Biochemist: The target is a four-helix bundle copper-binding protein from Haloarcula, and the binder is a nanobody, numbered sequentially along its chain.

Target: MSQPLTDAAHLSERERECLELCRHAVEVCEWCADECAGLDGMTECVRHCRDVTDVASLHCKLLARGSAHREALAGLCATVCRQCAEECRQHDHDHCRACAEVLSECAEACESMVK

Starting nanobody: QVQLVESGGGLVQAGGSLRLSCAASGSVRGLKRSGWYRQAPGKERELVAAITTGGSTEYADSVKGRFTISRDNAKNTVYLQMNSLKPEDTAVYYCNFGYTLRLVVTEGSVGYWGKGTPVTVSS

Predicted complex (target, then binder):
Amino acid sequence: MSQPLTDAAHLSERERECLELCRHAVEVCEWCADECAGLDGMTECVRHCRDVTDVASLHCKLLARGSAHREALAGLCATVCRQCAEECRQHDHDHCRACAEVLSECAEACESMVK
Amino acid sequence: QVQLVESGGGLVQAGGSLRLSCAASGSVRGLKRSGWYRQAPGKERELVAAITTGGSTEYADSVKGRFTISRDNAKNTVYLQMNSLKPEDTAVYYCNFGYTLRLVVTEGSVGYWGKGTPVTVSS
């Protein structure tokens, strides 16, 4: 029997939290981008959400295999999460505000891995 | 676009039990955190218990060992089993669903609140 990745013994508590938050960030950004597709003036929000899903997905992969590059990527992941959160905060939609909150949590976790 | 339906409250004698239920419907995608808060007259709303879709839980110290929170992810429904009830548990109980995974809920956090279900525990 295998354990879920977030329970795997090779991940520190900090790494498990970051992995869980990055997975959630991908889910929420995909949802947010989908909701934005039918709304005017949301092109920039969608672009930022796409960047988050790409970078956070890669971060999950690097964490899972203990890549030597995981800390450098955590820095980029924090940056794209914070930029997307800032963009989402400019819009008064539930999906944008929720995305901003989730991405702020994710960014904090990613920042803790760099410092 | 999310609707919350609470049930299970009422009047019960001290030492009794109640089970609260709160079902979320509508645009429920991404609602990973849920929980129960309560507000007694003249007091601020306080956390009672919270649970994530992954099963992580938190309880207020005053209810630990007496209350159990659970969640049916397929039904998007959260439950609070309240045992060994005390008069001090008398309050209006509100369910909450939200998007963040951390259990801290701030005033500005995005989420949905139930209308509240009164619980009265008589001596």

What is the site like?

Structural biologist: It is helical and acidic, with target E20, E27, D94, E101, E105 and E108 alongside L21, H24, V28, W31, R97, A98 and V102. All structures here are computed, and the binding verdicts come from them, not from measurement. Each variant is compared with the reference, the best design so far.

Biochemist: Is R102N+Y112R in CDR3 harmful or helpful to the complex?

Structural biologist: Harmful, by prediction, so the starting design stays the reference. Binder R102 forms a salt bridge with target E108, and Y112 hydrogen-bonds to target D94. The variant has no reliable pose, and the two substitutions cannot be judged separately.

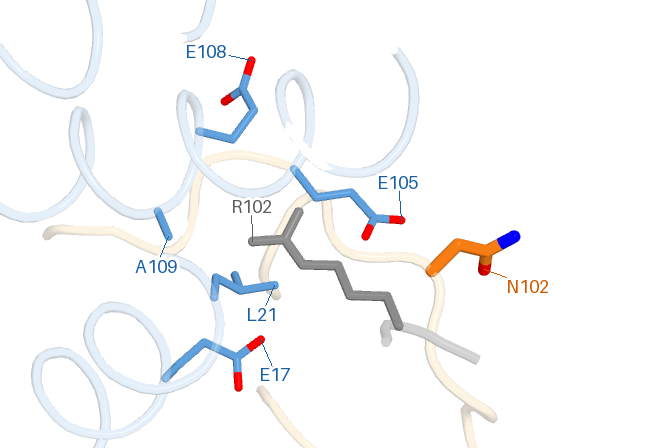
R102N near target E105 and E108, with the old side chain gray, the new one orange and target residues blue. Dashes in these pictures mark polar contacts in a single prediction; some don't hold up in repeat predictions, and the text doesn't count them.

Biochemist: How would you categorise T100G in CDR3?

Structural biologist: Strongly affinity-enhancing in the prediction, and it becomes the reference. Threonine rests against target E101, V102 and E105, while glycine makes a backbone hydrogen bond to E101. Binder R33 gains salt bridges to target E101 and E105, though binder R29 loses its bridge to target D34. Removing the side chain probably lets the loop settle closer.

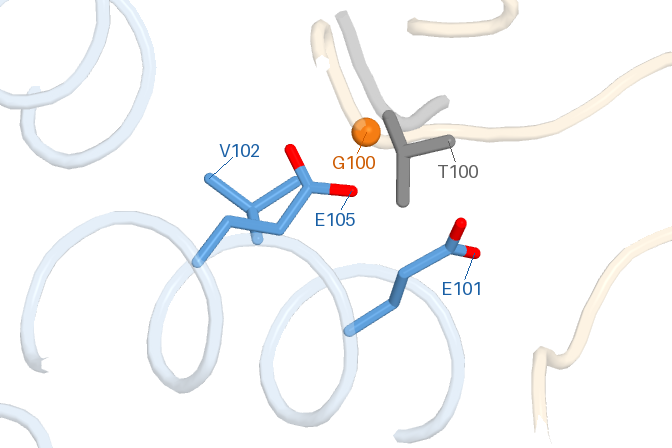
T100G beside target E101, V102 and E105.

Biochemist: How does R33G in CDR1 stack up against the reference?

Structural biologist: Far behind in predicted binding. Glycine cannot make arginine's salt bridges to target E101 and E105, and no dependable pose emerges. The arginine likely helps anchor the binder on this acidic patch.

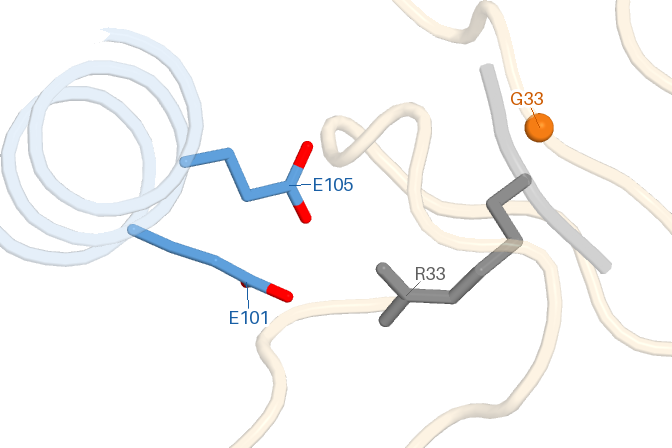
R33G with target E101 and E105.

Biochemist: Does G111S in CDR3 give the target a stronger partner?

Structural biologist: No, a weaker one is predicted. Glycine only grazes target E101, and serine makes no lasting contact. Binder S109 gains a hydrogen bond to target E101, but binder Y99 loses one, and the R33 bridge to target E105 goes. The effect seems indirect, through loop shape.

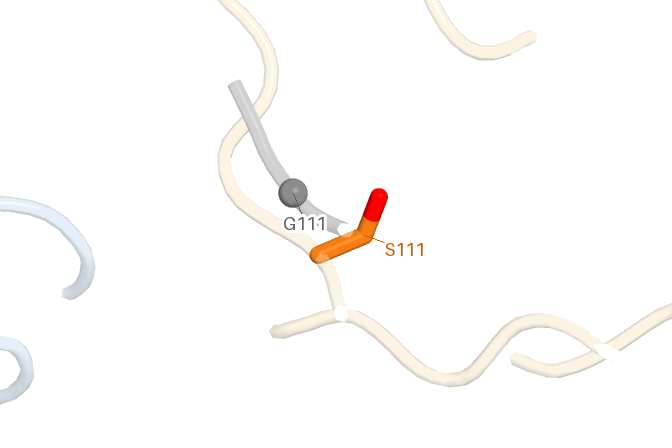
G111S, with no target residue close enough to draw.

Biochemist: Could R29P in CDR1 boost binding?

Structural biologist: No, it is expected to reduce it. Arginine lies against target W31, whereas proline has no stable contact. Binder R33 again loses target E105, so proline's rigid backbone may disturb the surrounding loop.

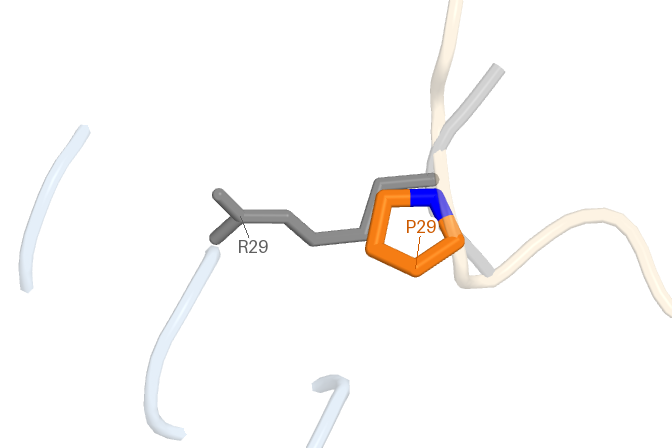
R29P, with the old binder laid onto the new pose and no target residue close enough to draw.

Biochemist: Does R29G+L101A help or harm?

Structural biologist: It is predicted to do serious harm. Binder R29 touches target W31, and L101 in CDR3 nestles against target E20, L21 and H24. Trimming both leaves no credible pose, perhaps because two packing contacts go at once.

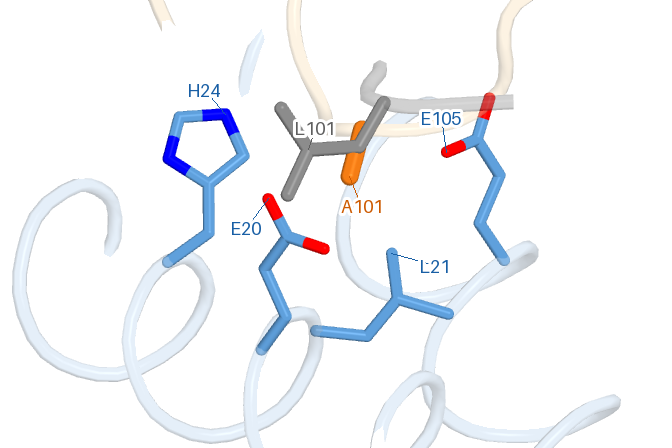
L101A, laid onto the earlier design's pose, with target E20, L21, H24 and E105.

Biochemist: Which category does R29G+G98D fall into?

Structural biologist: Sharply affinity-reducing, as computed. The arginine that meets target W31 is removed, and the CDR3 glycine skimming target E101 becomes acidic. The pose is unresolved. Charge repulsion is plausible, but R29G could also be responsible.

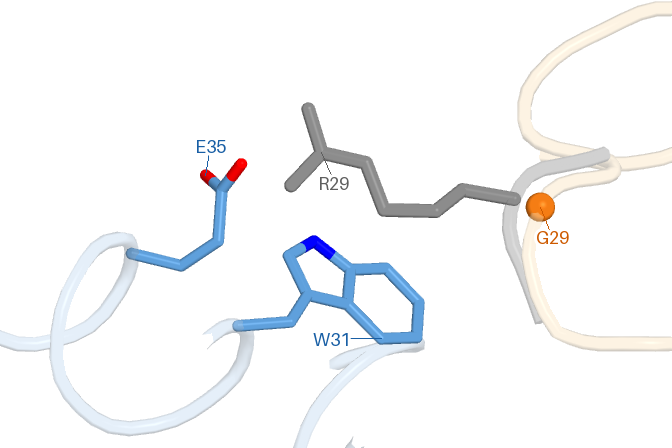
R29G, laid onto the earlier design's pose, with target W31 and E35.

Biochemist: Where does G111Y stand against the reference?

Structural biologist: Behind it in the prediction. Tyrosine finds no steady contact, and binder Y99 and G100 lose backbone hydrogen bonds to target E101. With both small and large replacements losing ground, the loop probably benefits from glycine's flexibility.

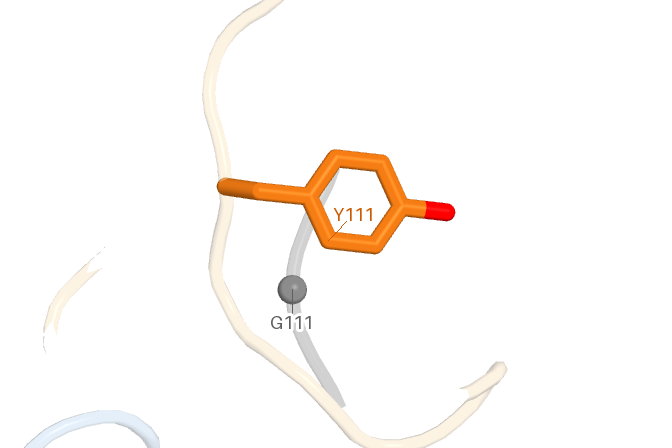
G111Y, with no target residue near enough to show.

Biochemist: Does G30M in CDR1 make a stronger partner?

Structural biologist: Yes, a stronger one is predicted, and it becomes the reference. Glycine has no regular contact, while methionine packs against target E27, V28 and W31. Binder R29 leaves target W31 and R33 keeps only its bridge to target E101, but covering this largely nonpolar patch apparently outweighs those losses.

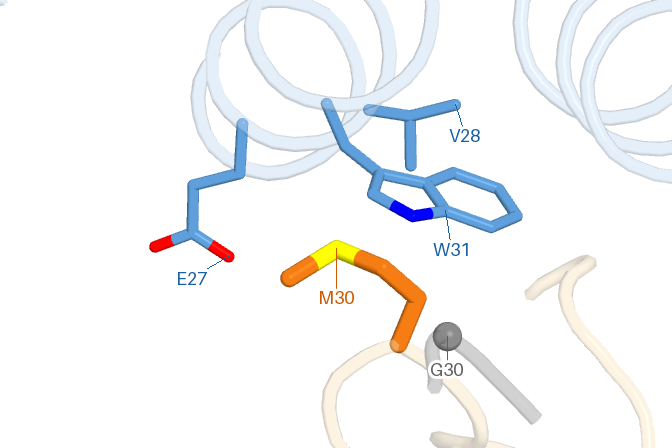
G30M with target E27, V28 and W31.

Biochemist: Could R33H+Y99W raise affinity?

Structural biologist: No, predicted binding stays level, and the reference is unchanged. Histidine merely brushes target E101, giving up arginine's salt bridge, and binder K32 loses its bridge to target E27. In CDR3, tryptophan trades tyrosine's contact with target W31 for R97 and E101, adding a backbone hydrogen bond to E101. Gains and losses may cancel.

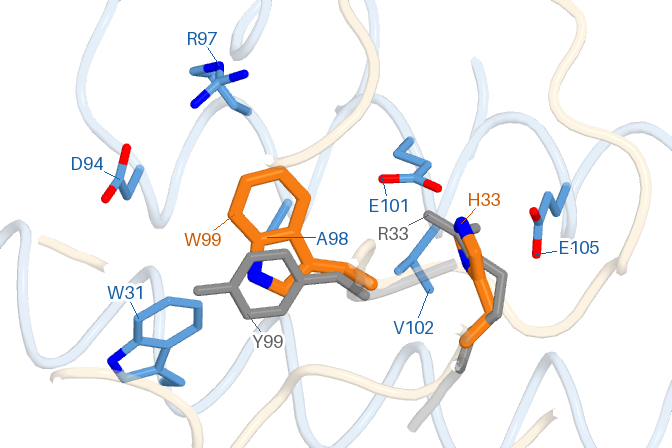
Y99W and R33H with target W31, R97, A98, E101 and E105.

Biochemist: Is K32I in CDR1 helpful or harmful?

Structural biologist: Harmful, in the model. Both side chains lean on target H24, but only lysine can pair with target E27. Binder R29 returns to target W31, seemingly without making up for the lost charge.

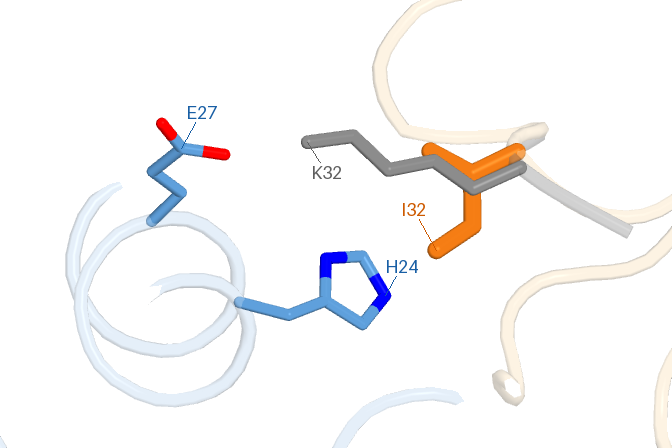
K32I beside target H24 and E27.

Biochemist: How do you classify G54F+R102K?

Structural biologist: As affinity-enhancing by prediction, and both substitutions carry forward. Phenylalanine gives CDR2 a contact with target E20 that glycine lacks. Lysine keeps arginine's packing and backbone hydrogen bond with target E105, and its salt bridge to E108. The added surface is a plausible cause, though neither substitution is isolated.

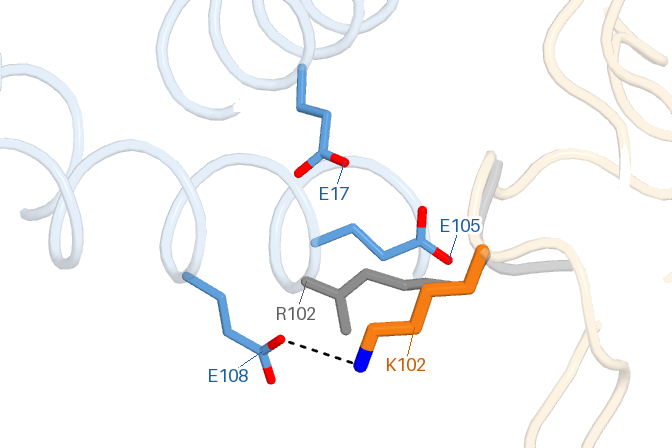
R102K with target E17, E105 and E108.

Biochemist: How does L101R compare with the reference?

Structural biologist: Far behind in predicted affinity. Arginine retains leucine's contacts with target E20, L21 and H24, even adding a salt bridge and a hydrogen bond to E20, but binder F54 loses its hold on that residue. The contacts alone don't explain so large a drop; burying a charge near target L21 may be costly.

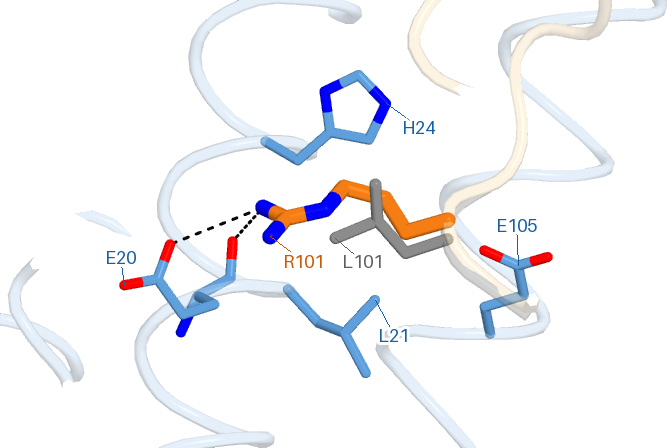
L101R among target E20, L21, H24 and E105.

Biochemist: Does the target get a stronger partner from Y99R+L101K?

Structural biologist: No, a much weaker one is expected. Binder Y99 rests on target W31 and A98, and L101 on target L21 and its neighbours. With both charged, no trustworthy pose appears. These spots probably want hydrophobic side chains despite the acidic surroundings.

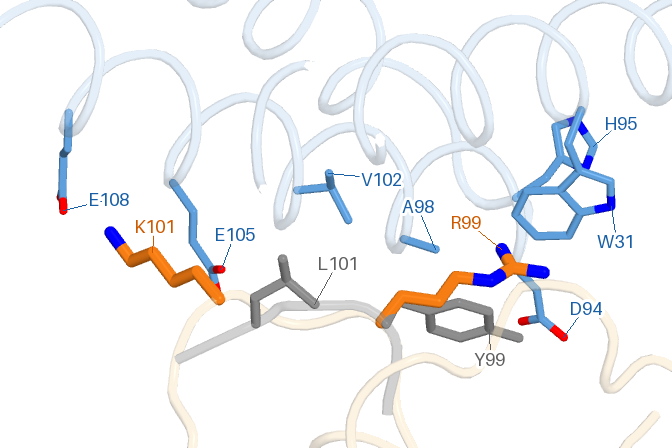
L101K and Y99R, laid onto the earlier design's pose, with target W31, D94, A98 and E105.

Biochemist: Might S109L in CDR3 improve binding?

Structural biologist: No, the prediction is for weaker binding. Serine lightly touches target E101, leucine makes no lasting contact, and neighbouring binder V110 comes off target A98. The larger, nonpolar side chain may shift the loop.

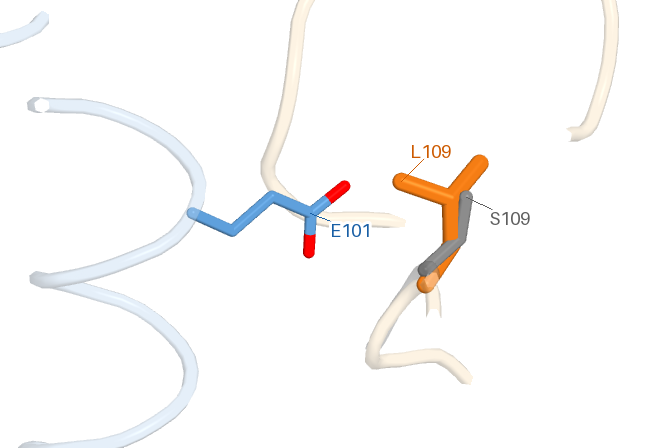
S109L near target E101.

Biochemist: Would Y112H harm or help the complex?

Structural biologist: Neither; it is predicted to be roughly neutral and is not kept. In this reference, tyrosine hardly reaches target D94, so little seems lost when histidine makes no steady contact.

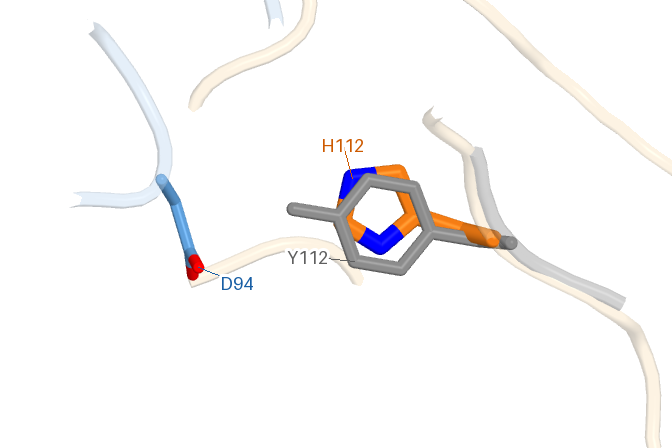
Y112H near target D94.

Biochemist: And the category for Y112F?

Structural biologist: Affinity-neutral, as modelled, so tyrosine stays. Phenylalanine lacks the hydroxyl and loses the faint contact with target D94, which suggests that contact contributes little.

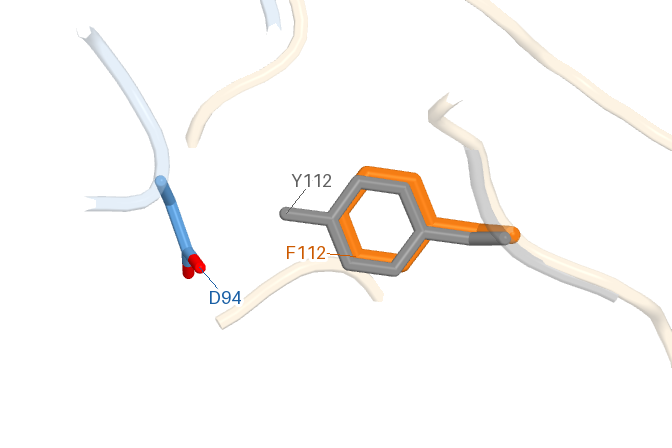
Y112F near target D94.

Biochemist: How does M30V+F54H measure up?

Structural biologist: It trails the reference in predicted binding. Valine still meets target E27, V28 and W31, and histidine still meets E20, although binder L101 slips off target E20. The smaller side chains may cover these surfaces less fully, but their effects cannot be separated.

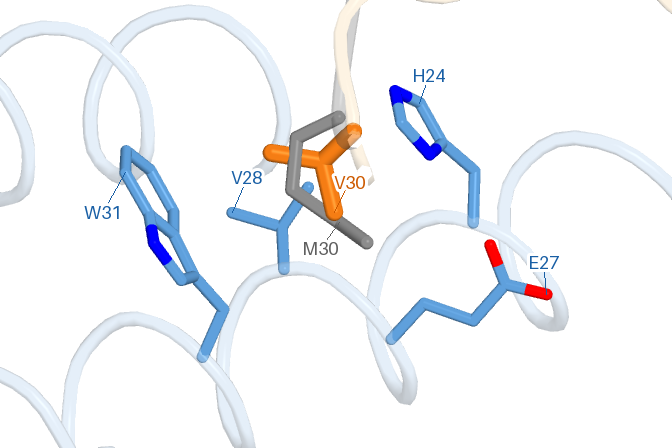
M30V with target H24, E27, V28 and W31.

Biochemist: Does S109V offer a stronger partner?

Structural biologist: No, a weaker one, by prediction. Valine grazes target E101 as serine does, but binder V110 again loses target A98. Together with the leucine result, this suggests a small polar residue best positions its neighbour.

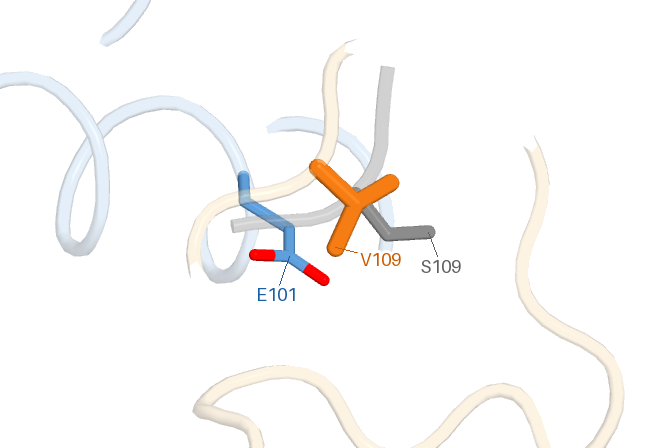
S109V near target E101.

Biochemist: Which design is best overall?

Structural biologist: The one carrying G30M+G54F+T100G+R102K. Its modelled interface is confident, and its predicted binding is far better than the starting design's.

Final nanobody: QVQLVESGGGLVQAGGSLRLSCAASGSVRMLKRSGWYRQAPGKERELVAAITTFGSTEYADSVKGRFTISRDNAKNTVYLQMNSLKPEDTAVYYCNFGYGLKLVVTEGSVGYWGKGTPVTVSS

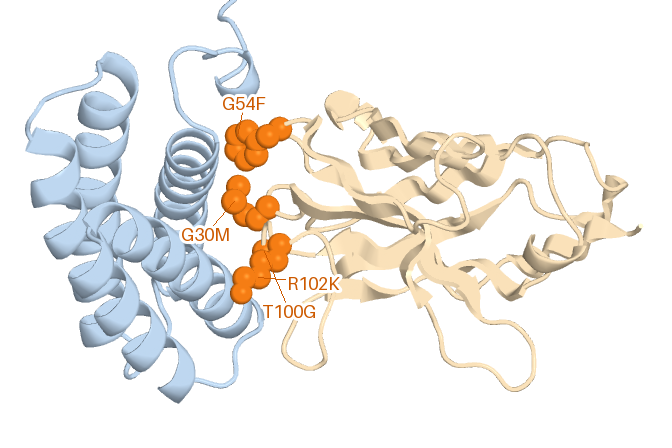
The final complex, with the target pale blue, the binder pale orange and side chains that differ from the start as orange spheres.

Biochemist: What does this target want from a binder?

Structural biologist: The predictions favor hydrophobic packing flanked by positive charges. Binder M30 covers target V28 and W31, Y99 sits on W31 and A98, L101 on L21 and H24, V110 on R97 and A98, and F54 on E20. Binder K32, R33 and K102 pair with target E27, E101 and E108, respectively.

On the binder, they also favor glycine at 100 and 111 and serine at 109, while 112 tolerates other rings. They argue against charge at 101, even when it makes a salt bridge, and against proline at 29, isoleucine at 32, glycine at 33 and larger nonpolar side chains at 109.